Researcher: The target is a putative beta-lactamase-inhibitor-like PepSY-like domain-containing protein from Salegentibacter.

Target sequence: MKRLFITGLLVFFGLTFGHAQKSELPEMVSAYVSQLFPNEKIKTVKVDKGDNWETYEIKMSGGTELSFDQNNQPTEIKCKSRIPASALPLNIAGYVTKNHPNIKIVEYEMDEEGHEVELENGDELEFDPEGNFVEMD

Starting nanobody, numbered sequentially: EVQLVESGGGQVETGGSLRLSCQASGSVSLISMMAWFRQRPGKEREFVATIAAADGSTTYGSSVKGRFTISRDNAKSTVYLQMNSLKPEDTAVYYCYAWVAGRNSWGQGTQVTVSS

In silico complex, binder last:
Amino acid sequence: MKRLFITGLLVFFGLTFGHAQKSELPEMVSAYVSQLFPNEKIKTVKVDKGDNWETYEIKMSGGTELSFDQNNQPTEIKCKSRIPASALPLNIAGYVTKNHPNIKIVEYEMDEEGHEVELENGDELEFDPEGNFVEMD
Amino acid sequence: EVQLVESGGGQVETGGSLRLSCQASGSVSLISMMAWFRQRPGKEREFVATIAAADGSTTYGSSVKGRFTISRDNAKSTVYLQMNSLKPEDTAVYYCYAWVAGRNSWGQGTQVTVSS
């Protein structure tokens, strides 16, 4: 019932259906996603205006997954290939480039406790909310 | 926290040019992307352009592509919007915006008026 109602929400607020898609995203979000992953198309979009941290969830045709908060900021990016440095805060991108040159970033997460970057070799870098490096796992 | 201060707005004739500036201060190292938005009279706020802090990559809204250029000076923590070939429909309040780790930051806006 709820899923059928959500699918039928073409006329209701907050309709989530995987193919509707780009029109339910803020233009800034859709432009950002298309620029970061130009070889992938948006496959599904889930919108939950009641979820401040994962307001928009996007799955791309190449397997990339992105989440955005209510302020259109990325909170999670998972990627098979690589996440461009342009997706990360300046100081975090700088740290990774300086200390882990030539290793691809495959995951980025942000929450109230800070940031986490996963490299293609499986190393996980943790940063505090201010973007200072804390530890590598 | 990040504070944003816009400048460079004003009045210009159709076909003219203006350059807007947005200087960021505070926790600027947490910025991942800066953007310009605008609010035209009677319209909702709309996306104009973005620039990524780390590599300078840019994205533009369809109504300004080819006429407006976003650029940056990281040493000054400043982002610019060069607006060329201005039209009356470009009349709006232009807002600077920064994506900052879980918080948004907006400037107060600067008025651009394009007269015919």

Modeller: All structures and outcomes here are computed predictions, not measurements.

Researcher: The first round is D55I, in CDR2, where the aspartate grazes target S86. Would predicted binding suffer?

Modeller: Yes, it would, so the baseline stays. The variant has no reliable pose. This loop position may prefer a charged side chain to a greasy, branched one.

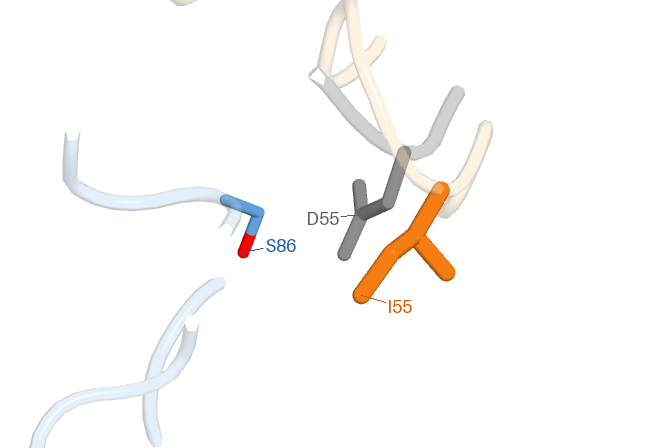
D55I beside target S86, with the old side chain gray, the new one orange and target residues blue. The close-ups each come from a single predicted structure, whose polar contacts are dashed; the description keeps to bonds found in a majority of the models.

Researcher: Next come L30P, T59R and Y97V, one per CDR. L30 rests against target E130, T59 touches target A31 and hydrogen-bonds to Q35, and Y97 meets target M28. Is the modelled binder weaker?

Modeller: No, about the same, and the baseline stands. The pose shifts: P30 meets target P89, R59 lies against target S34 and Q35, and V97 keeps target M28. S29 loses its backbone bonds to target L90 and N91, perhaps offset by new packing elsewhere.

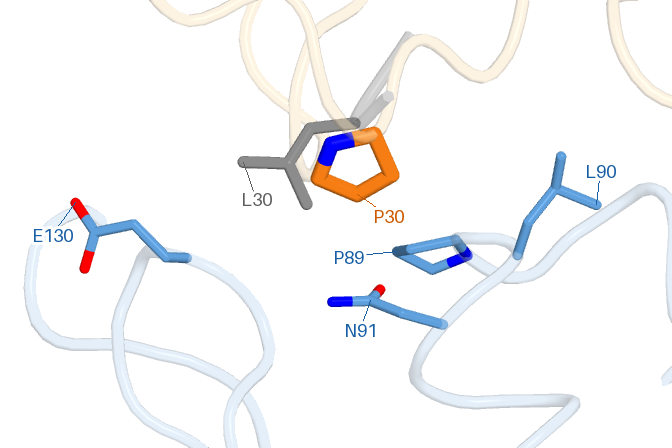
L30P near target P89, L90, N91 and E130, with the old binder overlaid on the new pose.

Researcher: G56S changes a CDR2 glycine with no lasting target contact. Is this variant predicted to bind more strongly?

Modeller: Yes, far more strongly, and it becomes the baseline. Serine makes no lasting contact either, but binder M33, F37 and A53 gain target L36, E27 and L90 respectively. Being less flexible than glycine, serine may steady the loop.

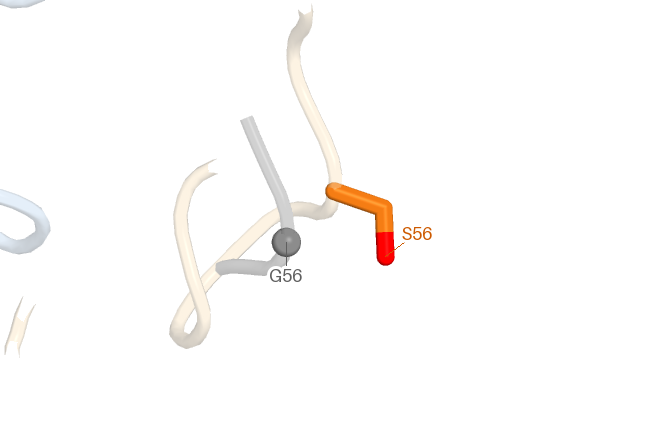
G56S, with no target residue near enough to draw.

Researcher: Assume S32V and A53P are introduced. In CDR1, S32 skims target S86 through P89; in CDR2, A53 touches target L90. Is binding predicted to drop?

Modeller: Yes, sharply, so both are discarded. V32 packs against target A87 and P89, but P53 hardly reaches L90. Binder M33 loses target Q35 and L36, and S29 its backbone bond to target N91. Either the branched valine or the rigid proline could be unsettling the loops.

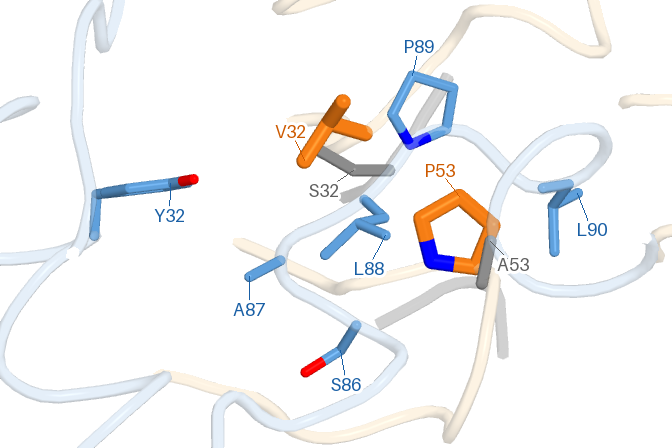
S32V and A53P near target Y32 and S86 through L90.

Researcher: Take I31S, A52T and T59D. I31 brushes target L88 through L90, A52 brushes target Q35 and S86, and T59 hydrogen-bonds to that Q35. Do they strengthen predicted binding?

Modeller: No, it gets much weaker, and none is kept. No dependable pose emerges, so I can't apportion blame. Serine may leave a gap where isoleucine supported CDR1, or aspartate may suit target Q35 poorly.

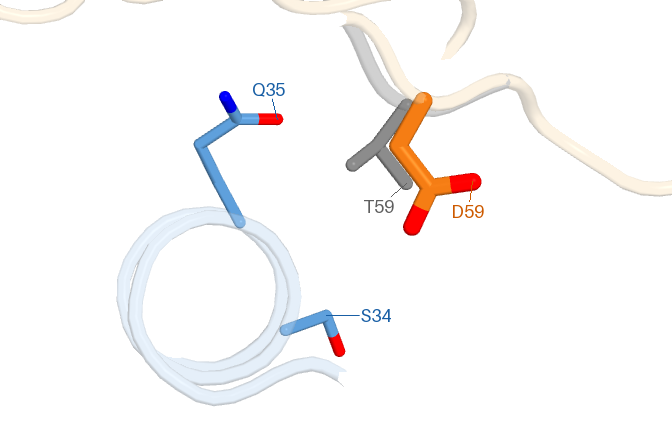
T59D near target S34 and Q35, overlaid on the earlier design's pose.

Researcher: What about D55S with G102E and N104T in CDR3? D55 grazes target S86 and G102 target Q73, while N104 touches that Q73 and hydrogen-bonds to target N71's backbone. Would modelled binding suffer?

Modeller: Yes, badly, and the baseline holds. The placement is uncertain, as it was when D55 changed alone. Glutamate at 102 might also be repelled by target D111 and E112.

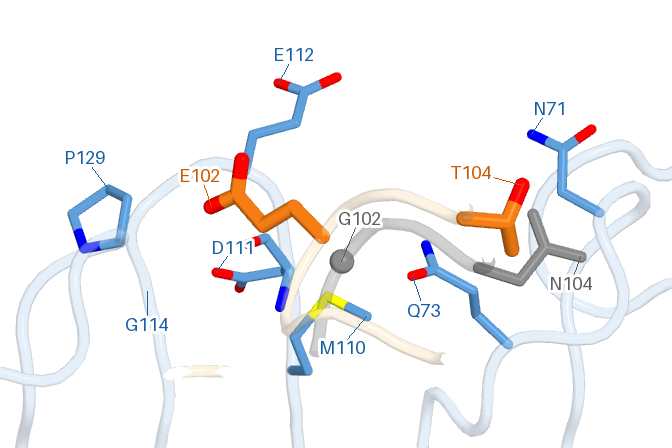
G102E and N104T near target N71, Q73, D111 and E112.

Researcher: S57H and T59S replace CDR2 residues that both hydrogen-bond to target Q35. Is the binder predicted to be weaker?

Modeller: Yes, weaker, so neither carries forward. Both still bond to Q35, and S59 adds a bond to target A31's backbone. But binder M33 trades target Q35 and L36 for M28, suggesting that the new bond comes with a poorer overall fit.

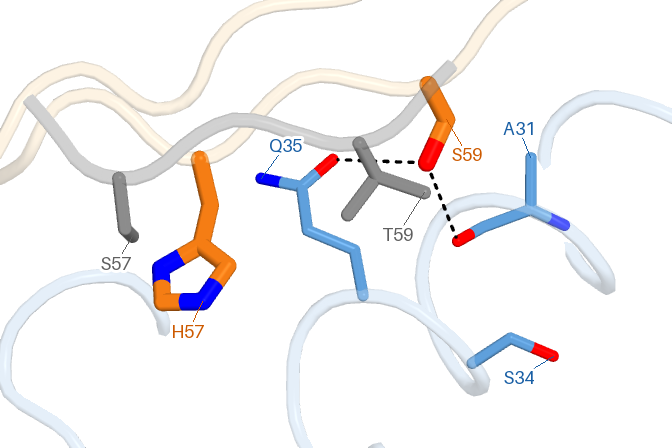
T59S and S57H beside target A31, S34 and Q35.

Researcher: Now S29T and L30F, in CDR1. S29 pairs backbone to backbone with target L90 and N91, and L30 leans on target E130. Is this a stronger binder in the predictions?

Modeller: No, a far weaker one, and it is dropped. There is no trustworthy pose to inspect, though added branching or bulk could disturb the close approach that backbone pairing needs.

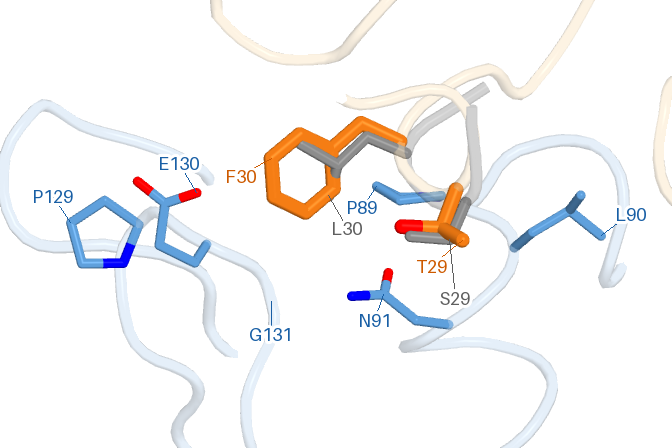
L30F and S29T near target L90, N91 and E130.

Researcher: Assume T50Y and G102S. T50, in CDR2, touches and hydrogen-bonds to target Q35; G102 just reaches target Q73. Is binding expected to fall?

Modeller: Yes, so the baseline is unchanged. S102 only skims target Q73 and M110. Y50 lies against target Y32 and Q35 without the hydrogen bond, while binder M33 loses both, along with target L36. The ring may be crowding out the methionine.

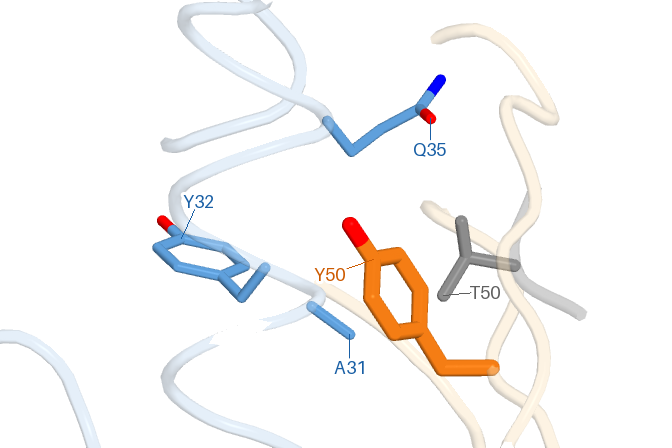
T50Y beside target A31, Y32 and Q35.

Researcher: A53I and V100I enlarge two hydrophobic residues. A53 contacts target L90, and V100, in CDR3, brushes target Q73. Do they strengthen computed binding?

Modeller: Yes, and both join G56S in the baseline. The contacts explain little: I53 has no consistent partner here, and I100 still only brushes target Q73. Binder A101 gains target M110, perhaps through a repositioned CDR3, while S29 loses its backbone bond to target N91.

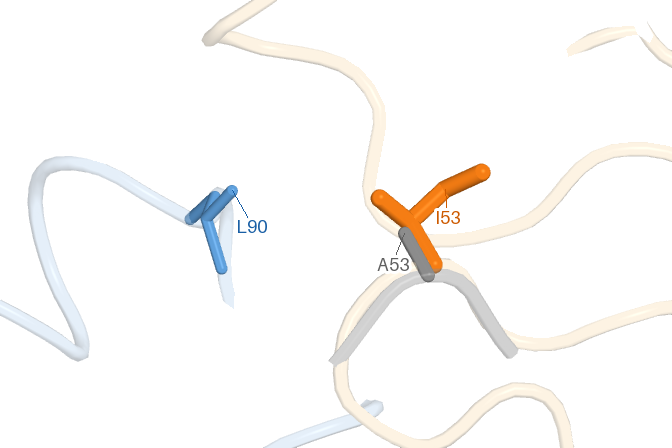
A53I near target L90.

Researcher: Consider T59Q, Y97F and R103Y. T59 hydrogen-bonds to target Q35. Y97 touches target M28 and bonds to Q73. R103, in CDR3, has a backbone bond to target Q73 and a salt bridge with target E130. Would predicted binding suffer?

Modeller: No, it would improve, and all three enter the baseline. Q59 keeps a backbone bond to target Q35 and packs against it, F97 keeps target M28, and Y103 merely grazes target Q73. The lost polar links may have been worth little, since exposed groups can bond to water instead. No mutation can be credited alone.

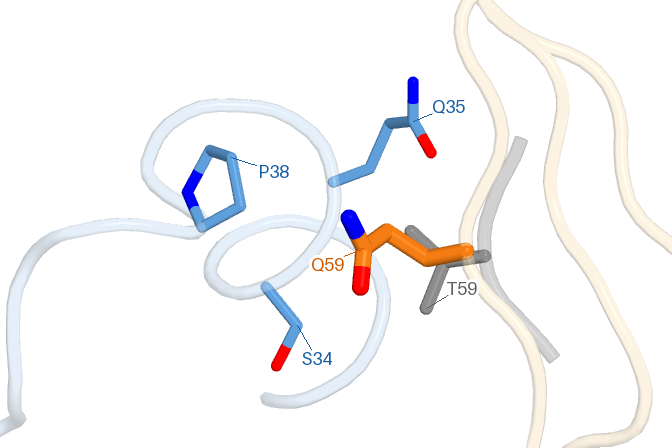
T59Q beside target S34, Q35 and P38.

Researcher: G102W replaces a glycine lightly touching target Q73, D111 and E112. Does it make the modelled binder weaker?

Modeller: No, binding is about unchanged, and glycine stays. Tryptophan spreads over target D111, E112 and P129, but binder I53 loses a contact with target L90 that it has in this baseline. There is room for bulk, though covering acidic residues probably earns little.

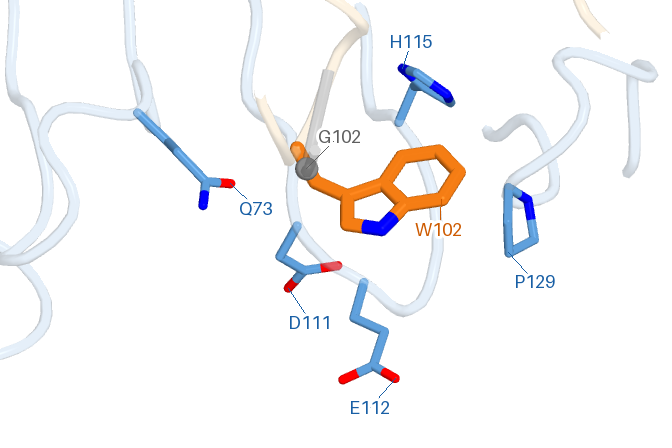
G102W near target Q73, D111, E112 and P129.

Researcher: Next are L30S, S57D and G102N. L30 touches target E130, S57 hydrogen-bonds to target Q35, and G102 has those same light contacts. Is predicted binding stronger?

Modeller: No, much weaker, so none is adopted. N102 gains a backbone bond to target Q73 and touches E112. However, S30 loses target E130, and D57 retains only its backbone bond to target Q35. Those losses plausibly outweigh the gain.

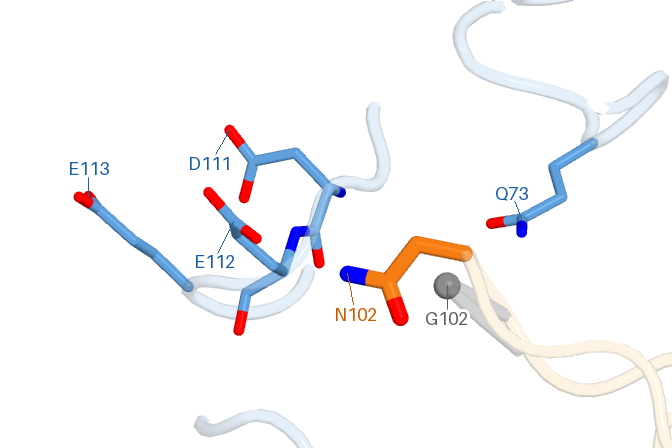
G102N near target Q73, D111 and E112.

Researcher: Assume N104S, where the asparagine now only skims target M28, N71 and Q73. Is binding predicted to drop?

Modeller: No, it stays roughly level, and the baseline keeps asparagine. Serine hydrogen-bonds to target Q73 through backbone and side chain, again suggesting that bonds there add little.

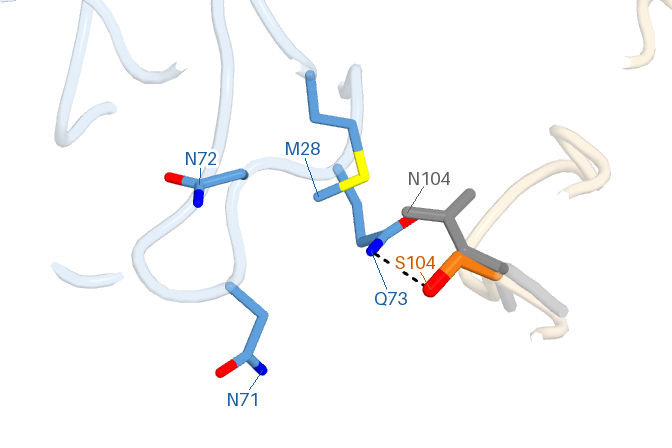
N104S near target M28, N71 and Q73.

Researcher: In CDR2, A52 brushes target Q35 and S86, and A54 sits against that S86. Do A52Q and A54L strengthen predicted binding?

Modeller: No, they weaken it greatly and are set aside. The prediction gives no convincing pose. One or both sites may be too tight for larger side chains, which also fits the earlier variant containing A52T.

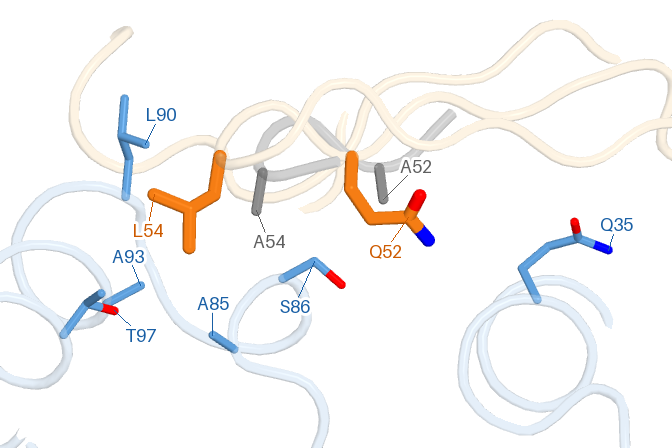
A54L and A52Q near target Q35, A85, S86 and L90.

Researcher: Take S32A, F97D and N104R. S32 contacts target L88, F97 contacts target M28, and N104 skims target M28, N71 and Q73. Would computed binding suffer?

Modeller: Yes, severely, and the baseline stays. R104 reaches target M28 and Q73 and bonds to N71's backbone, but A32 and D97 retain only faint contacts. Replacing hydrophobic cover on target M28 with a charge is a likely cost, though it isn't isolated.

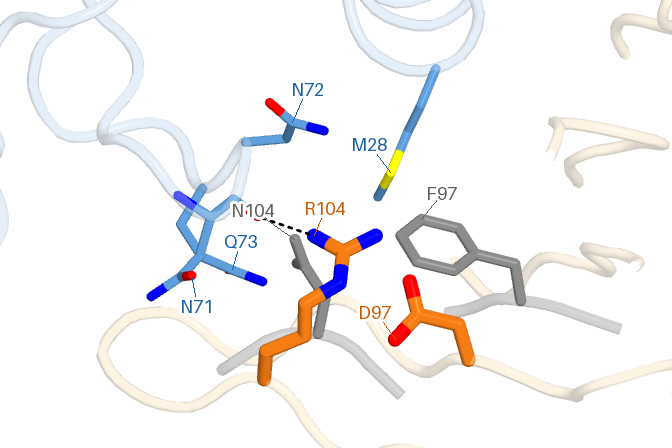
N104R and F97D near target M28, N71 and Q73.

Researcher: Now Q59T, F97Y and Y103G. Q59 touches and bonds to target Q35, F97 meets target M28, and Y103 grazes target Q73. Is the binder predicted to be weaker?

Modeller: Yes, weaker, so they aren't kept. T59 and Y97 recover their side-chain bonds to target Q35 and Q73, and G103 makes a backbone bond to that Q73, while binder I53 loses target L90. Extra hydrogen bonds apparently don't make up for lost packing.

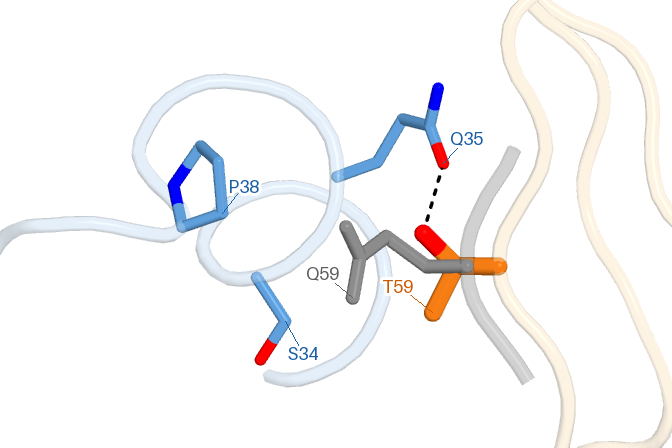
Q59T beside target S34, Q35 and P38.

Researcher: Which design comes out best?

Modeller: The one carrying A53I, G56S, T59Q, Y97F, V100I and R103Y. It has a confidently modelled interface and is predicted to bind far better than the start.

Final sequence: EVQLVESGGGQVETGGSLRLSCQASGSVSLISMMAWFRQRPGKEREFVATIAIADSSTQYGSSVKGRFTISRDNAKSTVYLQMNSLKPEDTAVYYCFAWIAGYNSWGQGTQVTVSS

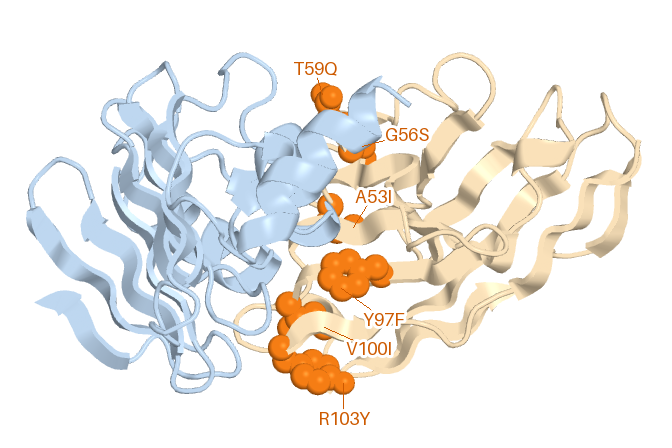
The final complex, with the target pale blue, the binder pale orange and changed side chains as orange spheres.

Researcher: What does this target want from a binder?

Modeller: The predictions favor hydrophobic cover over the target's helical patch at M28, A31, Y32 and L36, supplied by binder M33, F37, F47, F97, W99 and W106. They favor neutral polar partners for target Q35: T50, S57 and Q59. Along target S86 through N91, they favor S29's backbone bond, small residues at binder 32 and 54, and I53 against target L90. Binder L30 and A101 add packing against target E130 and M110.

The clearest single gain is serine at binder 56, probably through loop shape, and D55 is best retained. Variants with bulk at binder 50, 52 or 54, or aspartate at 57, 59 or 97, fare poorly, though always with other mutations present. Extra bonds to target Q73 or bulk over its D111 and E112 bring no predicted reward.